Substitutions in a nanobody against S-adenosylmethionine decarboxylase proenzyme

The target was S-adenosylmethionine decarboxylase proenzyme from an Anaerolineae bacterium: MIFHHTQSIMGKHAIIDLSGCDSDIMRDRESILERLKQAAQIAKVTVVGHFEHYFSPEGYSAVLVLEESHLSIHTWPEYRYISLDLYSCNLETDFDAVEQFLAQEFKATTVESQLLKRKFSPTPVSAPVSLVQRLMGRRC

The starting nanobody, numbered sequentially along its chain, was: EVQLQASGGGLVQAGGSLRLSCAASRSISSFKTLGWYRQAPGKQRELVASILSNGSKYYPDSVKGRFAISRDNAENTVYLQMNSLKPEDTAVYYCNTRDSDYENFWGQGTQVTVSS

Here is the predicted structure of the unmutated complex.
């Protein structure tokens, strides 16, 4: 008898490329964090913290740590290009709404994206009740 | 798998209107994102309009206010109403659907030619 199921999906990971973005909006780097927080609200994910980096002369990167994992952005105004990724362990996260919102905010003319399923092959376990309670108490 | 059939293109004078239709072989209510794209010779394909399953719509500035995307779930059809057409709108127009796993399905294009 086989104990072991094949794989468990732990989360989904959207990889998003925005092209043809408005360079002036991208150069307004002080506004980008708030736009990302709005995207998180739309996705129904919860921001725990963030880190920003301002590149000289004009690029920007940020990572938002979420209860559901993360949202990141990297901008290249000189190429009118933005790369984003949103990883969420909440399988009900609205990835399409985030993509559309950020495309609108940056006026992208082309959007390319993939949605990856993040998986592992669990080892069969006879878990005590206390282990189940600990897992139930974690995020997601 | 879904088959998409775009129609409604043609030759029109500047300032005129056209309505494009995209008939789907199965229910469009199962797709998260429906859209229209266009490609002129020698140019990259560009997004013209998209609509999410929740009704939210996006248009780039080049067509905002002139183009309108809509859907009819009962007829399994996506529409693009194009008004105030300009010569620079001349292109092949493609409809697209995307499911919740981000699998994309494309229709054959329909030519729109706007004469000045």
């Amino acid at each position: 008898m086989i104990f072991h199921h094949t794989q468990s999906i732990m989360g989904k990971h959207a990889i998003i490329d925005l092209s043809g973005c408005d360079s002036d909006i991208m150069r307004d780097r002080e506004s980008i964090l708030e736009r990302l927080k709005q995207a998180a609200q739309i996705a129904k994910v919860t921001v725990v913290g963030h880190f920003e980096h301002y590149f000289s002369p004009e690029g920007y990167s940020a990572v938002l740590v979420l209860e559901e994992s993360h949202l990141s952005i990297h901008t290249w105004p000189e190429y009118r290009y933005i790369s984003l990724d949103l990883y969420s362990c909440n399988l009900e996260t609205d990835f399409d709404a985030v993509e559309q919102f950020l495309a609108q905010e940056f006026k992208a003319t082309t959007v390319e994206s993939q949605l990856l399923k993040r998986k592992f092959s669990p080892t069969p376990v006879s878990a005590p009740v206390s282990l189940v309670q600990r897992l139930m108490g974690r995020r997601c | 798998e879904v088959q998409l059939q775009a129609s409604g293109g043609g030759l029109v004078q500047a300032g005129g209107s056209l309505r494009l239709s995209c008939a789907a072989s199965r229910s469009i209510s199962s797709f998260k994102t429906l859209g229209w794209y266009r490609q002129a010779p020698g140019k990259q394909r560009e997004l013209v309009a998209s609509i999410l399953s929740n009704g939210s719509k996006y248009y780039p500035d080049s067509v905002k206010g002139r183009f309108a995307i809509s859907r009819d779930n009962a007829e399994n059809t996506v529409y693009l109403q194009m008004n105030s057409l300009k010569p620079e709108d001349t292109a092949v127009y493609y409809c697209n659907t995307r499911d919740s796993d981000y699998e994309n399905f494309w229709g054959q294009g329909t030519q729109v030619t706007v004469s000045s």

All structures and binding effects described here were predicted by computation, and none was measured.

The first step, K32T/L52I, was predicted to be very helpful. In CDR1, threonine formed a hydrogen bond to target D96, where lysine had only rested against it. In CDR2, isoleucine kept leucine's contacts with target D96, A97 and Q100. Binder Y102 also shifted its hydrogen bonding from target F95 to D96. Neither substitution could be credited alone, and both entered the parent sequence.

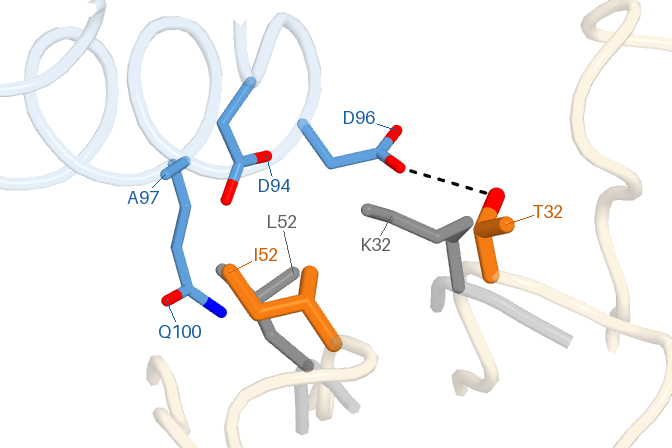
K32T/L52I near target D96, A97 and Q100, with old side chains gray, new ones orange and target residues blue. These views use one predicted model apiece and draw its polar contacts as dashes; the text counts only contacts that most of the models share.

I51S/S56H, in CDR2, was expected to hurt. Position 51 had hardly reached the target, but the backbone of S56 had hydrogen-bonded to target Q100. Histidine lost that bond and only grazed target Q104, while binder Y102 loosened its hold on target D96. The parent sequence was kept.

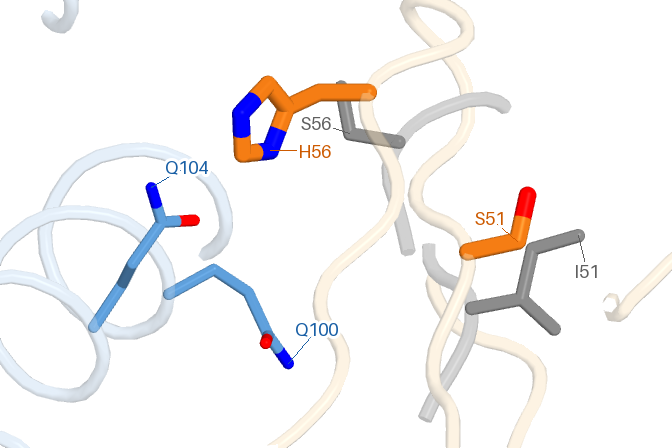
I51S/S56H with target Q100 and Q104.

Y102W, in CDR3, was predicted to be helpful. Tryptophan kept a hydrogen bond to target D96 and tyrosine's contacts with target S113, Q114 and L115, and also reached A14, I16, F95 and E99. The larger ring probably covered this partly hydrophobic patch more fully. It was carried forward.

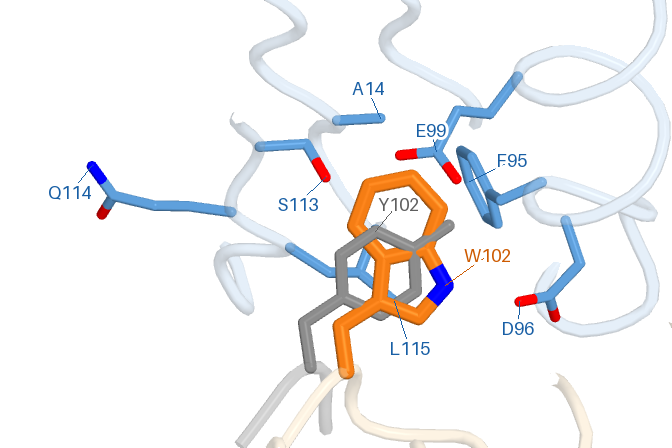
Y102W with target A14, F95, D96, E99 and S113 to L115.

The next step, I52S/S100E, was expected to hurt badly. Serine gave up isoleucine's packing against the target helix bearing D96, A97 and Q100, and binder S50 lost its hydrogen bond to target Q100. Binder position 100, in CDR3, was peripheral before and after, so lost bulk at 52 seemed the likelier cause. Both were discarded.

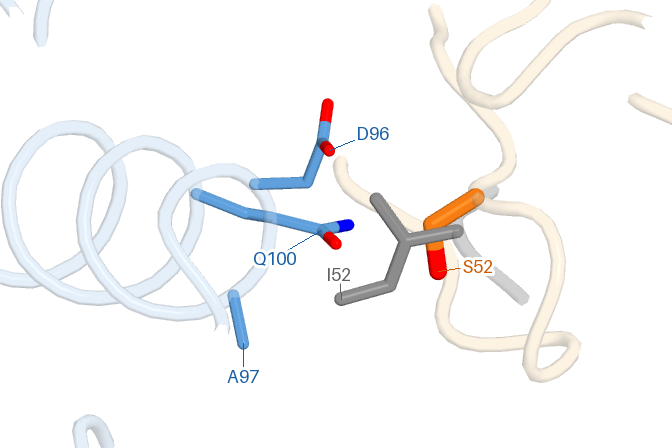
I52S with target D96, A97 and Q100.

I52D/S56A was also predicted to be very harmful and was dropped. Alanine preserved the backbone bond to target Q100, but aspartate only brushed target A97 and Q100. Replacing a hydrophobic side chain with a negative charge near target D96 was plausibly costly, despite a new hydrogen bond from binder N54 to target D94.

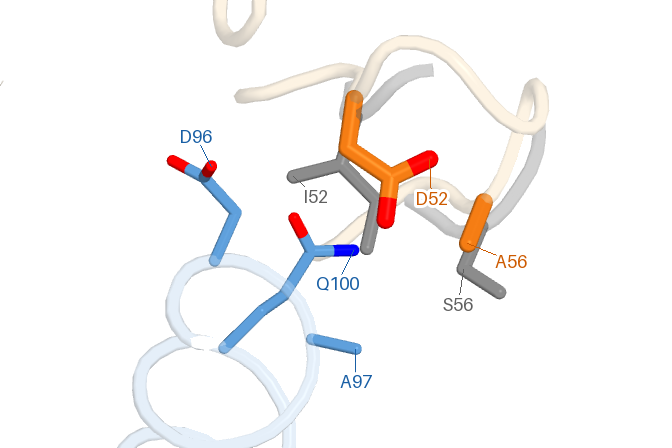
I52D/S56A with target D96, A97 and Q100.

In CDR3, R98K/W102L was expected to hurt greatly. Lysine kept arginine's salt bridges to target D96 and E99 but lost the hydrogen bond to target S113. Leucine touched target F95, D96 and E99 without reaching the strand residues that tryptophan had covered. The nanobody shifted, pulling its I52 off target D96 and A97. Either substitution could have been responsible, and neither was kept.

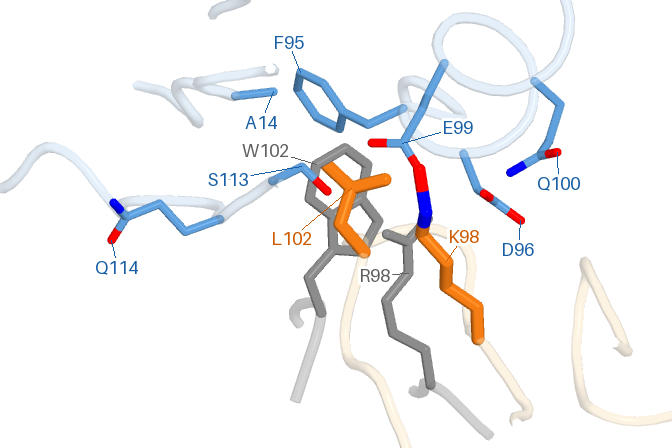
R98K/W102L with target F95, D96, E99 and S113.

T32K/S50N was predicted to be harmless, though no improvement, so the parent sequence stood. In CDR2, asparagine hydrogen-bonded to target Q100 as serine had. The restored lysine traded threonine's hydrogen bond to target D96 for simple contact. This hinted that the first step owed more to I52 than to T32, although the surrounding sequence now differed.

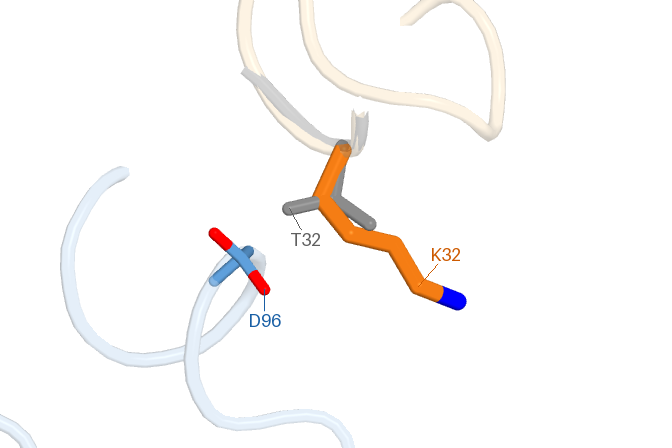
T32K with target D96.

On its own, R98H was predicted to be very harmful. Histidine hydrogen-bonded to target D96 but lost the salt bridges to D96 and E99 and the bond to target S113. Being shorter and mostly uncharged, it probably could not serve this acidic pair as arginine had. R98 stayed.

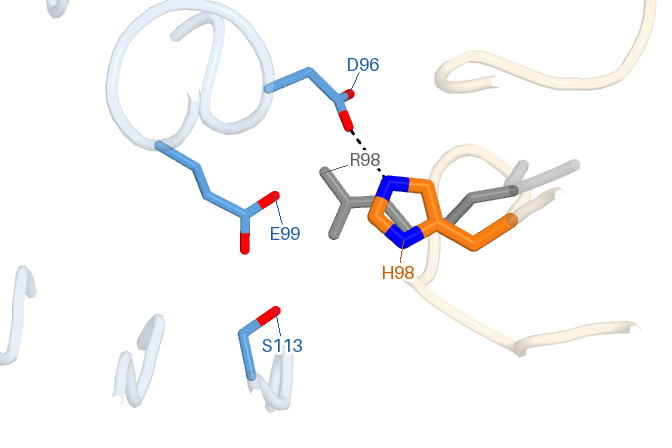
R98H with target D96, E99 and S113.

S50N/K57N was expected to make little difference and was not adopted. N50 again maintained the hydrogen bond to target Q100. At position 57 in CDR2, lysine and asparagine alike only skimmed target Q100 and Q104.

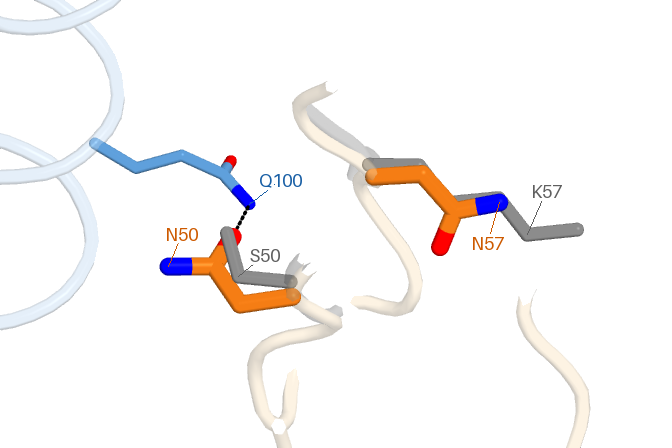
S50N/K57N with target Q100.

K57T was likewise predicted to be harmless, without displacing the parent sequence. Threonine stayed as loosely associated with target Q100 and Q104 as lysine had been, suggesting that this side chain contributed little.

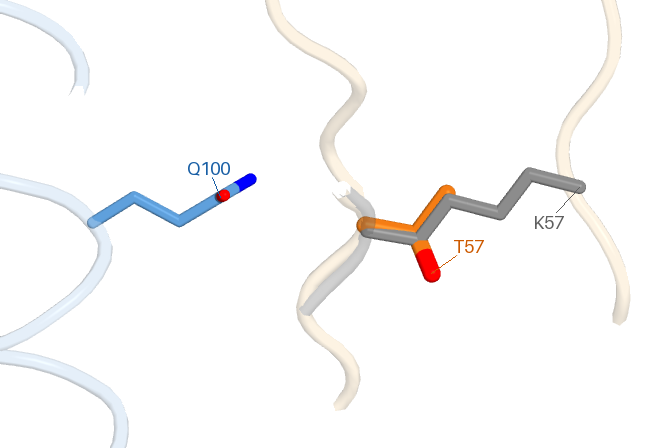
K57T with target Q100.

I51L/I52W was expected to hurt severely and was set aside. L51 made no lasting target contact. Tryptophan lay against target Q100 but lost D96 and A97, while binder S50, S56 and Y58 all lost interactions with Q100. The ring was probably too bulky here and displaced its neighbors.

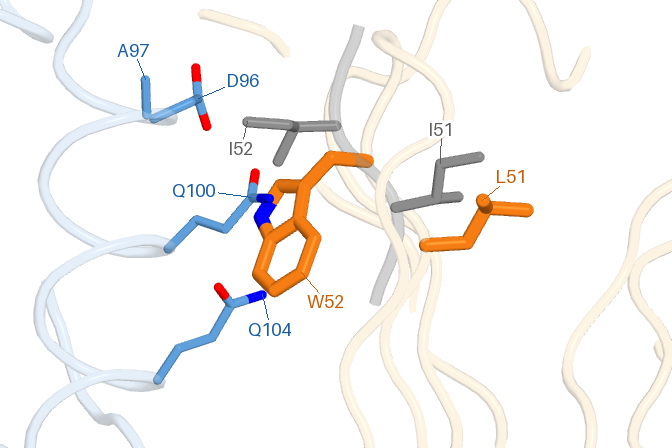
I51L/I52W with target D96, A97, Q100 and Q104.

T33L/S50E was predicted to be helpful. In CDR1, leucine gave up threonine's hydrogen bond to target D96 and only grazed D96 and E99. Glutamate kept the bond to target Q100 but sat near the like charge of target E99. These contacts did not explain the gain. The pair joined the parent sequence.

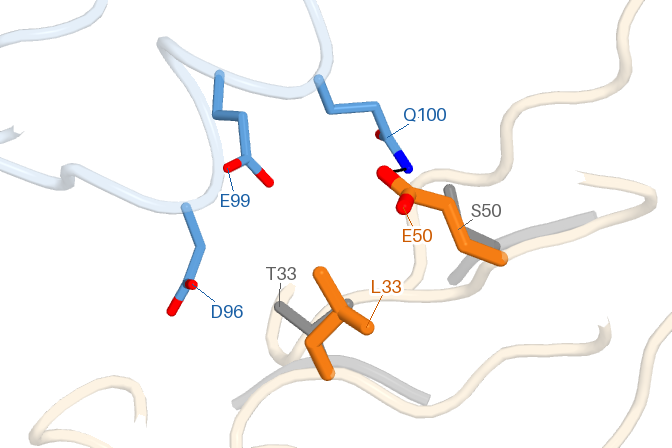
T33L/S50E with target D96, E99 and Q100.

K57T/W102N was predicted to be very harmful and was rejected. The variant could not be placed reliably on the target, so its contacts were unknown. Because K57T alone had been tolerated earlier, the likely cause was replacing tryptophan's broad contact surface with a small polar side chain.

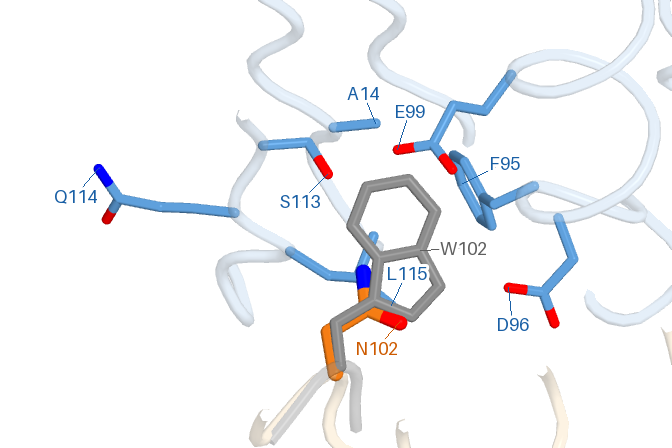
W102N, laid onto the parent's pose, with target A14, F95, D96 and L115.

E50N/W102K was expected to hurt. N50 retained the bond to target Q100. Lysine formed salt bridges with target D96 and E99 and still lay along target S113 to L115, but lost A14, I16 and F95. Charge pairing may have partly offset the missing ring, although the loss of E50 could also have mattered. The parent sequence was retained.

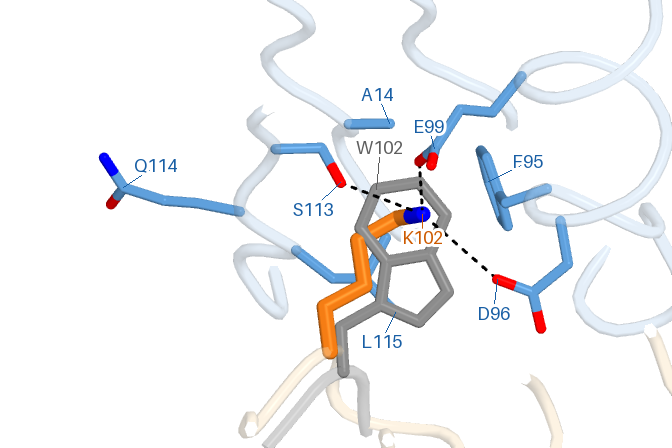
W102K with target A14, F95, D96, E99 and S113 to L115.

I52M was predicted to be harmful and was not kept. Methionine touched target D96, A97 and Q100 just as isoleucine had, but binder S56 lost its backbone bond to Q100. Isoleucine's compact shape, branched close to the backbone, may have supported the loop better than a flexible chain.

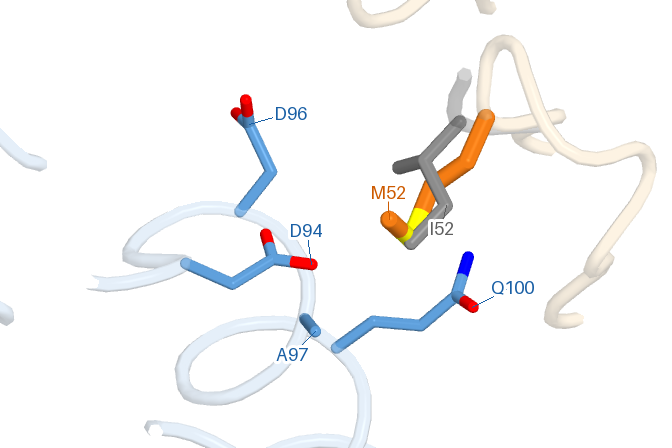
I52M with target D96, A97 and Q100.

The best design carried K32T/T33L/S50E/L52I/Y102W and was predicted to bind far better than the starting nanobody, with a confidently modelled interface: EVQLQASGGGLVQAGGSLRLSCAASRSISSFTLLGWYRQAPGKQRELVAEIISNGSKYYPDSVKGRFAISRDNAENTVYLQMNSLKPEDTAVYYCNTRDSDWENFWGQGTQVTVSS

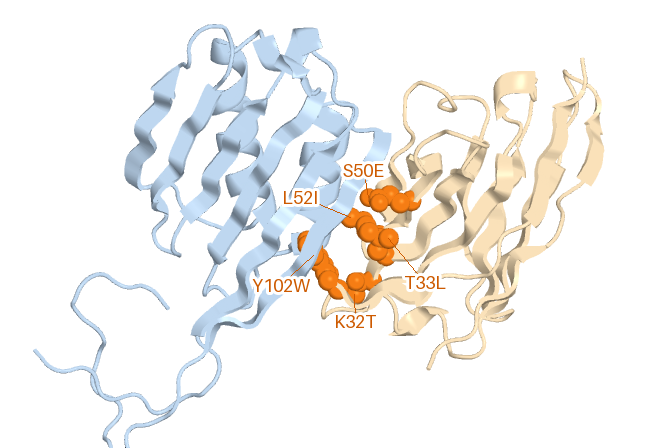
The final complex, with the target pale blue, the binder pale orange and side chains differing from the start as orange spheres.

Overall, the predictions favored a binder that gripped both the target helix around D96 to Q100 and the neighboring strands. They favored arginine at binder position 98 for target D96, E99 and S113, and tryptophan at 102 for the patch around target A14, I16, F95 and L115. Isoleucine suited position 52, while target Q100 took hydrogen bonds from a polar side chain at 50 and the backbone at 56. The predicted gains also included T32 and L33, though neither was tested alone, and position 57 was tolerant.

Other binder contacts in the final model were never varied: Y58 against target Q100, A103 and Q104, salt bridges from D61 to target K107 and D101 to target K117, and backbone bonds from framework R45 and L47 to target T110 and T109. The predictions argued against histidine at 98 and methionine at 52. From paired substitutions, they also disfavored small polar, acidic or bulky aromatic residues at 52 and giving up the aromatic ring at 102.